# Designing a minibinder for a bacterial thioesterase

A phenylalanine projects from a strand of acyl-CoA thioesterase from Brevundimonas aveniformis, marking the site for a 67-residue minibinder. All structures and binding effects here are computed, and none has been tested experimentally.

Target: MTELRVRWGEVDGQEVVFNANYLMYADVAVTEFMRGNGIMDHCRDEFGHTFVVDAHLIFKGSARFDDVLDLSVRCEKIGTSSYVLKVEMRRDGEVLCVADMTYVRAVEGKAAALSEGFKARLGLGDT

Starting binder: GKEFSVRVKLSLEEALARIEKEKKEFEEKSGEDASAEEIDEYLSKKFNVQFLKILLKALEKAEKLRN

Predicted complex (target, then binder):
């Protein structure tokens, strides 16, 4: 779980977050998830060379300037060369945005198996 | 607020086809001297930036239809 405070540069003239900034919030959340499970320390090159192939965002409410968002990530599925992360973005327990992201590892233009270390670390976020 | 969603999805086959096309274009520009690491770095950055641009455009369209 990561906390993020909404800043002036992220909001419109009515102090409402531009929806595109939720993509940045999802990126922050995923990065901190990968830091917390050790992928950033032990499998960083593998994490840096994955391809996003599916992104499904559901906008349920609006964040405003100075809101504190709680960002959470869980790994929903681990395949041979792919994995699915679900990001939830909450304010005081209210879900404002959900992002389901699917990543594929590819090497030289072909799908490549995730390492056993990478897969094991993805599973740590589920516990 | 009223819930809305945006999705951009490629099948695995579509994603790999795009990656292969970009790989061939990169190899034509840089010649055959590019290492596998240079190719993979280029492909991941370019593909993900293009995916993000598509997603942002889809979001913009969804916002206009909502209003």
């Amino acid at each position: 779980m990561t906390e993020l405070r909404v800043r002036w540069g992220e909001v419109d003239g009515q102090e409402v977050v531009f929806n595109a900034n939720y993509l940045m919030y999802a990126d922050v959340a995923v990065t901190e998830f990968m830091r917390g499970n050790g992928i950033m320390d032990h499998c960083r090159d593998e994490f840096g060379h994955t391809f996003v192939v599916d992104a499904h965002l559901i906008f349920k409410g609006s964040a405003r300037f100075d809101d504190v968002l709680d960002l959470s990530v869980r790994c929903e599925k681990i395949g041979t060369s792919s994995y699915v992360l679900k990001v939830e973005m909450r304010r005081d327990g209210e879900v404002l945005c959900v992002a389901d992201m699917t990543y594929v590892r590819a090497v030289e233009g072909k799908a490549a198996a995730l390492s056993e270390g990478f897969k094991a670390r993805l599973g740590l976020g589920d516990t | 607020g009223k819930e809305f969603s945006v999705r951009v999805k490629l099948s695995l086959e579509e994603a790999l086809a795009r990656i292969e096309k970009e790989k061939k274009e990169f190899e034509e520009k840089s010649g055959e001297d590019a290492s596998a690491e240079e190719i993979d770095e280029y492909l991941s950055k370019k593909f993900n930036v293009q995916f993000l641009k598509i997603l942002l455009k889809a979001l913009e369209k969804a916002e206009k239809l909502r209003n």

The binder pairs its strand with the target's and adds contacts from two helices. Each step modifies the baseline, the best design so far. Residues are the binder's unless marked as the target's.

## Step 1

Problem: What does Leu55Val + Leu56Tyr do in the second helix?

Solution: Predicted binding is essentially unchanged. Val55 keeps target Leu23 and trades target Leu57 for Ala55, while Tyr56 keeps only target Ala20. This patch seems to tolerate some reshaping.

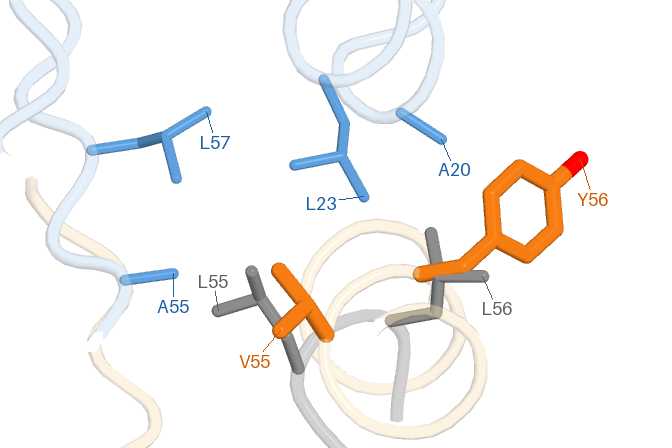
Leu55Val + Leu56Tyr near target Ala20, Leu23, Ala55 and Leu57, with old side chains gray, new ones orange and target residues blue. These views use one predicted model apiece and draw its polar contacts as dashes; only those that persist from model to model count as bonds in the text.

## Step 2

Problem: How does Leu43Gln + Leu56Glu fare?

Solution: It is predicted to impair binding. Gln43 still meets target Phe51, but Glu56 loses target Leu23. Both put polar groups beside nonpolar surface, probably at a cost in shedding water.

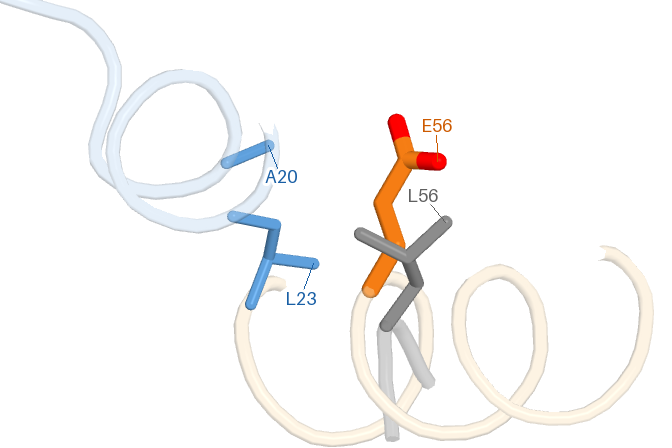
Leu56Glu beside target Ala20 and Leu23.

## Step 3

Problem: What follows from Asn48Gln + Leu52Phe + Leu59Met + Glu63Ala?

Solution: Predicted affinity is lower. Gln48 drops the hydrogen bond to the target Thr50 backbone, and Ala63 cannot bond to target Asn19. Phe52 adds target Val52 and Met59 trades target Ala20 for Leu23, apparently without compensating.

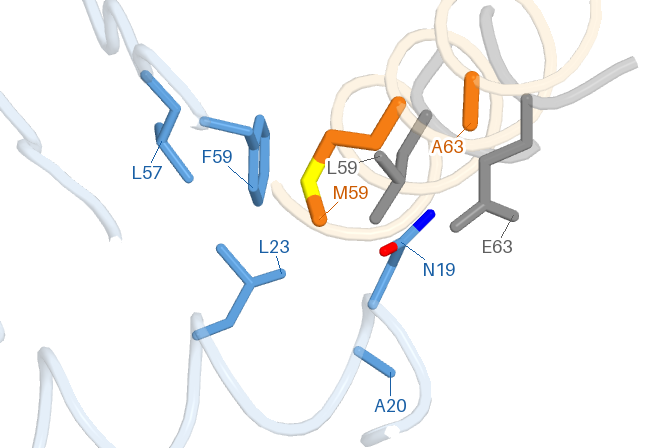
Leu59Met + Glu63Ala near target Asn19, Leu23 and Phe59.

## Step 4

Problem: What happens with Arg7Ser + Phe47His?

Solution: The result is a large predicted loss. On the strand, Ser7 gives up the salt bridge to target Asp54 for a hydrogen bond to target His56. His47 bonds to the target Val52 backbone but leaves target Val53. Losing the charge pair, the nonpolar cover or both could be responsible.

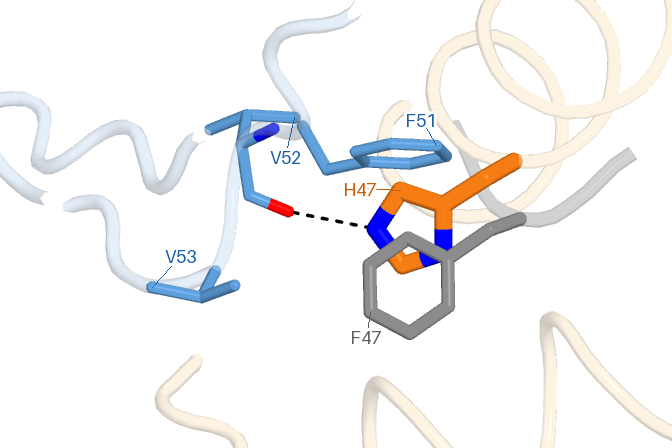
Phe47His beside target Phe51, Val52 and Val53.

## Step 5

Problem: What is the effect of Asp40Gln + Ile54Glu?

Solution: It is predicted to improve binding and becomes the baseline. Asp40 only grazed a target loop, whereas the longer, neutral Gln40 rests on target His49 and hydrogen-bonds to the backbone of target Ala106 and Glu108. Position 54 has no lasting contact either way, so Gln40 is the likelier cause, though it is not tested alone.

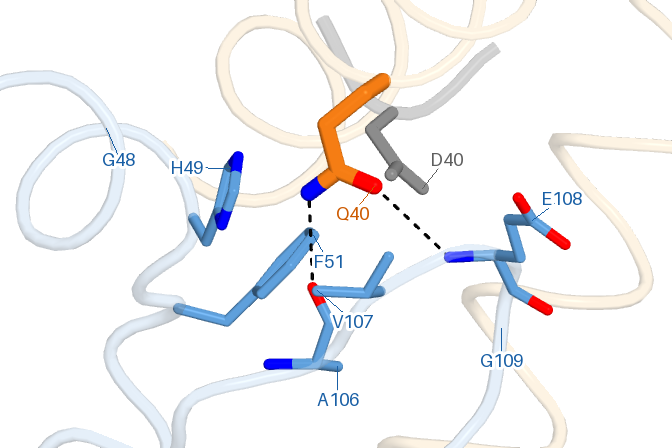
Asp40Gln near target His49, Ala106 and Glu108.

## Step 6

Problem: How does Leu56Met + Leu59Ile compare?

Solution: Predicted affinity holds level, so the baseline stays. Met56 loses target Ala20, while Ile59 adds target Leu23 to its existing neighbours. Nonpolar coverage seems merely redistributed.

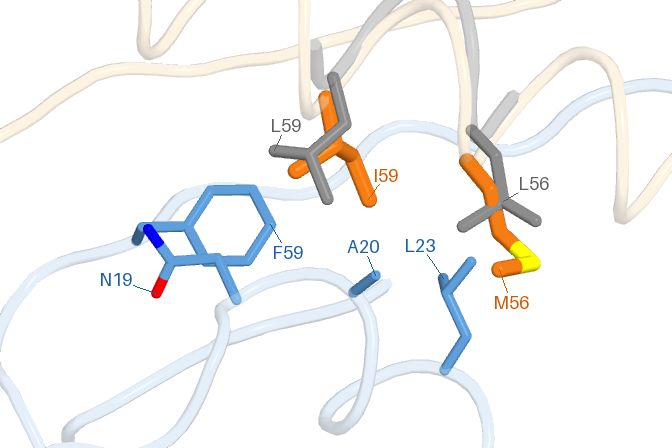
Leu56Met + Leu59Ile near target Ala20, Leu23 and Phe59.

## Step 7

Problem: What comes of Lys9Ala + Leu16Met?

Solution: The design is predicted to bind about as well. Ala9 touches target Asp54 as lysine did, suggesting that this charge matters little. In the first helix, Met16 reaches beyond target Lys110 to Ala106 and Ala111, without evident benefit.

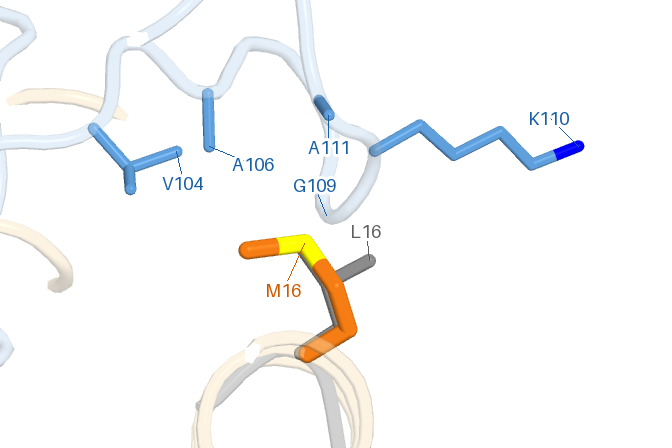
Leu16Met near target Ala106, Lys110 and Ala111.

## Step 8

Problem: Where does Ser5Thr + Val6Ile + Gln40Pro + Leu52Tyr lead?

Solution: Predicted binding is weaker. Thr5 keeps target Ile58, Ile6 adds target Phe59, and Tyr52 moves from target Leu23 to Val52. Proline has no hydrogen-bond donor, so position 40 loses its hold on the target loop, a plausible cause.

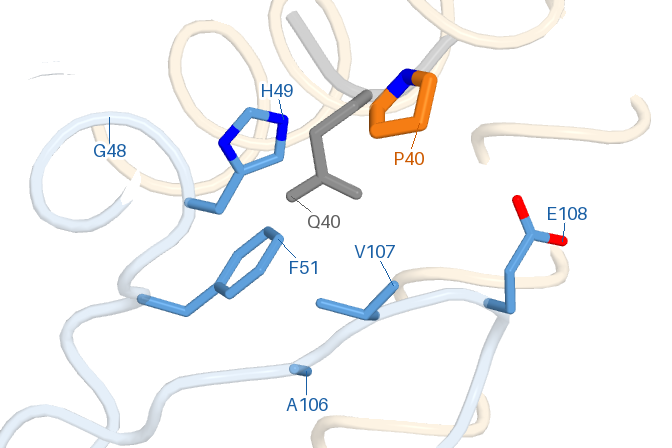
Gln40Pro near target His49, Ala106 and Glu108.

## Step 9

Problem: What does Val6Leu + Leu59Met change?

Solution: It is predicted to bind worse. Leu6 gains packing against target Leu57 and Phe59, and Met59 adds target Leu23, but Leu55 loses target Leu57. Crowding is possible, though the contacts give no clear explanation.

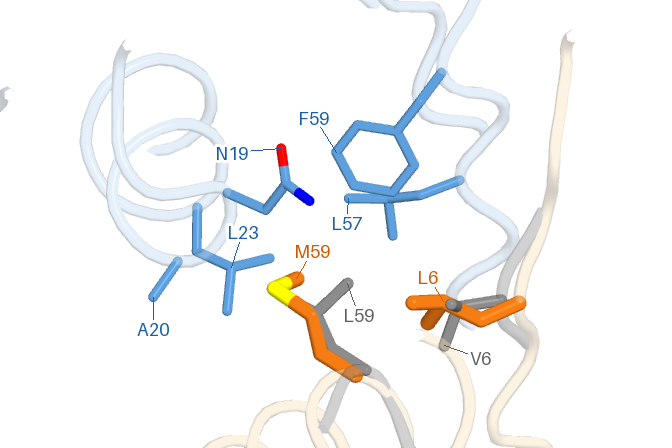
Val6Leu + Leu59Met around target Leu23, Leu57 and Phe59.

## Step 10

Problem: How does the binder respond to Phe4His + Leu10Asn + Leu59Lys + Glu63Lys?

Solution: Predicted binding is far weaker, and no reliable arrangement emerges. Phe4 and Leu59 had covered target Phe59, Leu10 had paired with target Val53, and Glu63 had bonded to target Asn19. Making so many nonpolar positions polar may disrupt the interface or the fold.

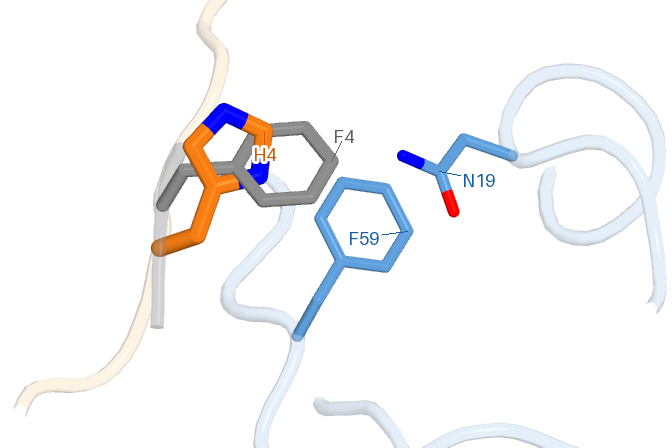
Phe4His beside target Asn19 and Phe59.

## Step 11

Problem: What results from Glu3Arg + Ser5Ala + Gln40Asn + Leu55Glu?

Solution: Predicted affinity is much lower. Ala5 keeps target Ile58, but Arg3 turns a salt bridge with target Lys60 into likely repulsion. The shorter Asn40 bonds to target His49 instead of the loop, and charged Glu55 leaves its nonpolar patch. Binder Phe51 also loses much of its packing.

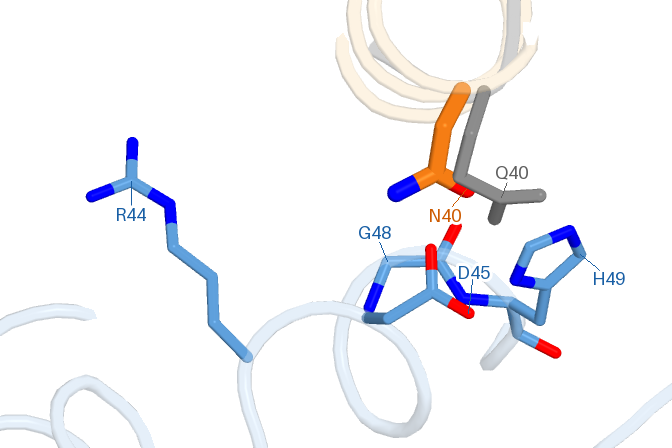
Gln40Asn near target Gly48 and His49, with the old binder overlaid on the new pose.

## Step 12

Problem: What does Leu43Lys + Leu55Ile bring?

Solution: It is predicted to impair binding severely. Lys43 leaves target Phe51, Ile55 keeps only target Leu23, and Gln40 loses its loop bonds. Since the similarly branched Val55 was tolerated, a charge beside the aromatic ring is the stronger suspect.

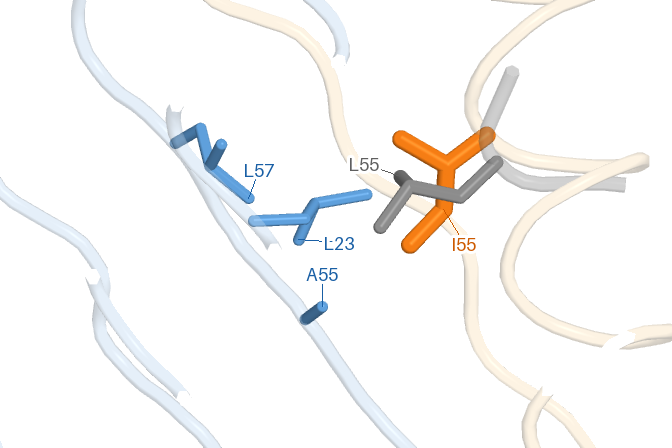
Leu55Ile near target Leu23, Ala55 and Leu57.

## Step 13

Problem: What happens under Glu3Gln + Arg7His + Leu10Met + Phe51Leu?

Solution: The predicted loss is large, and the binder's placement becomes uncertain. The replacements remove the charges paired with target Lys60 and Asp54, alter a strand-pairing residue, and take away the ring lying along target Val52 to Ala55. Their separate effects are unknown.

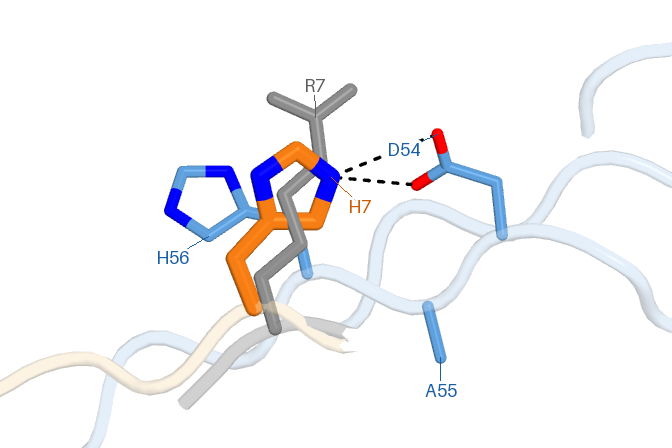
Arg7His beside target Asp54, Ala55 and His56.

## Step 14

Problem: How does Phe4Val + Ala15Tyr + Leu16Asp + Phe47Glu turn out?

Solution: It is predicted to bind far worse, with no dependable model of the complex. The rings that met target Phe59 and Phe51 are gone, while the first helix gains bulk near target Val53 and charge near target Lys110. Lost nonpolar packing is a plausible explanation.

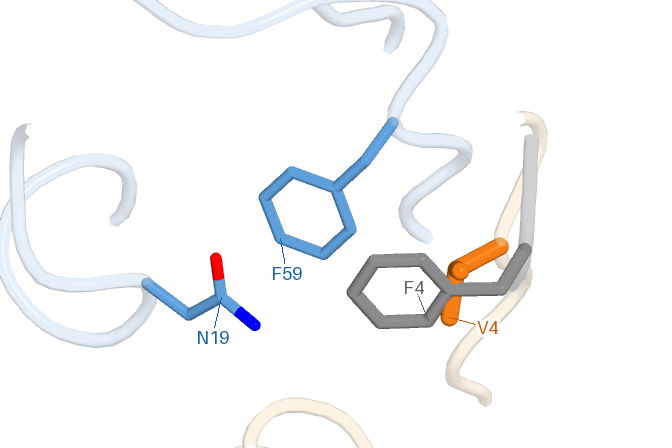
Phe4Val beside target Asn19 and Phe59.

## Step 15

Problem: What is the outcome of Phe4Tyr + Leu43Val + Ser44Val + Leu59Ile?

Solution: This is a predicted gain, and all four replacements enter the baseline. Tyr4 stays on target Phe59 while its hydroxyl allows a hydrogen bond to target Asn19. Both valines meet target Phe51, Val44 adds target His49, and Ile59 trades target Ala20 for Leu23. Keeping nonpolar cover while adding a polar bond may explain the gain, but no replacement is isolated.

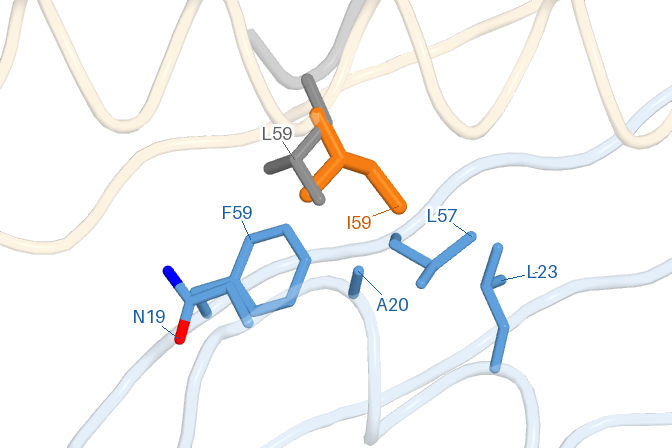
Leu59Ile near target Asn19, Leu23 and Phe59.

## Step 16

Problem: What does Glu3Met + Asn48Phe + Phe51Met + Ile59Trp do?

Solution: Predicted binding weakens, and the binder shifts. Met3 loses the salt bridge to target Lys60, and Phe48 exchanges backbone hydrogen bonds for packing on target Asp27 and Met101. Met51 covers less of the target strand, bulky Trp59 finds no stable partner, and Gln40 lets go of the loop. Nonpolar bulk seems a poor substitute for these anchors.

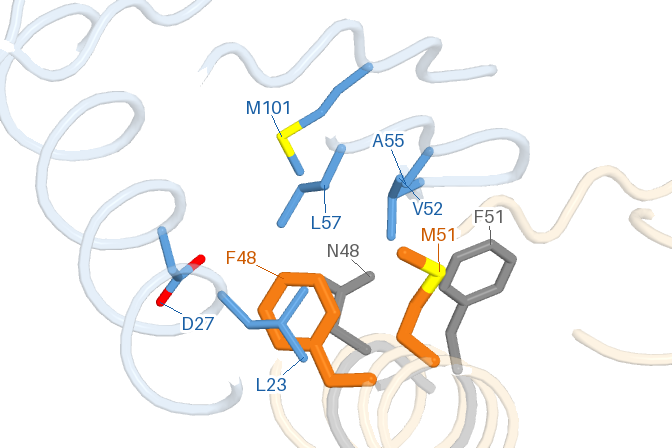
Asn48Phe + Phe51Met near target Leu23, Asp27, Ala55 and Met101, with the old binder overlaid on the new pose.

## Step 17

Problem: How does Leu56Met + Glu63Gln perform?

Solution: Predicted affinity is about the same. Met56 gives up target Ala20, which Ile59 picks up. Gln63 keeps the hydrogen bond to the target Asn19 backbone, so a charge there appears unnecessary.

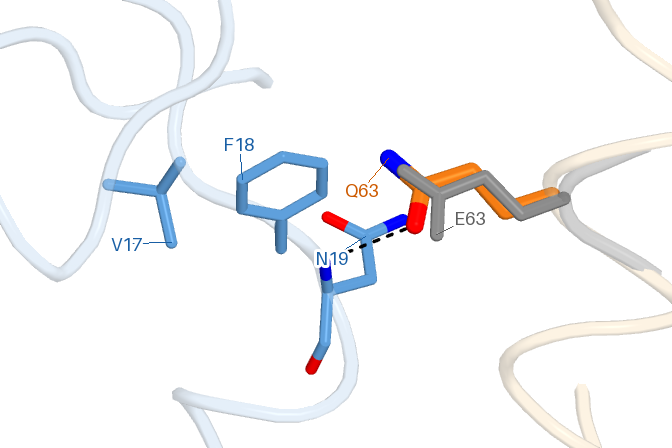
Glu63Gln beside target Val17, Phe18 and Asn19.

## Step 18

Problem: What follows from Ser5Ala + Leu16Phe?

Solution: There is no clear predicted change. Ala5 only brushes target Ile58, while Phe16 extends from target Lys110 to Ala106, Gly109 and Ala111. As with methionine, broader contact on this loop brings no apparent reward.

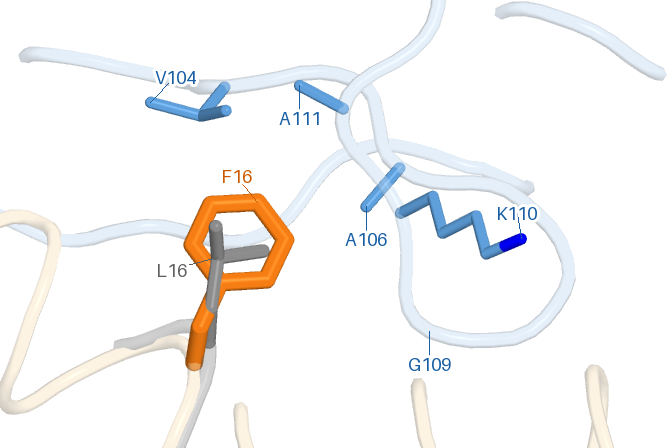
Leu16Phe near target Ala106, Gly109, Lys110 and Ala111.

## What this target wants

The best design comes from step 15 and is predicted to bind far better than the start. It carries Phe4Tyr + Asp40Gln + Leu43Val + Ser44Val + Ile54Glu + Leu59Ile.

Final binder: GKEYSVRVKLSLEEALARIEKEKKEFEEKSGEDASAEEIQEYVVKKFNVQFLKELLKAIEKAEKLRN

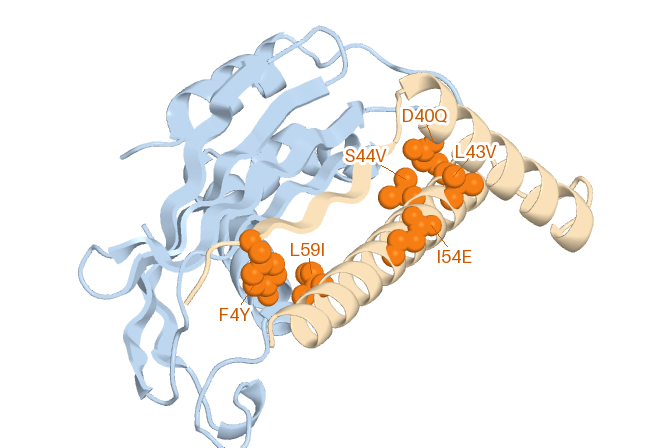
The final complex, with the target pale blue, the binder pale orange and side chains that differ from the start as orange spheres.

The predictions favor a strand paired through positions 4, 6, 8 and 10, with an aromatic ring at 4 against target Phe59, Glu3 opposite target Lys60 and Arg7 opposite target Asp54.

On the second helix, they favor nonpolar residues at 43, 44 and 47 around target Phe51, the binder's own Phe51 along the target strand, and medium-sized nonpolar side chains at 55 and 59 near target Leu23. Gln40, Asn48 and a glutamate or glutamine at 63 supply hydrogen bonds to the target backbone. Positions 9, 16 and 56 allow some variety.

Because replacements came in groups, these preferences are inferences. The predictions argue against putting charges on the nonpolar patches, removing the salt bridges, and trading backbone hydrogen bonds for bulk.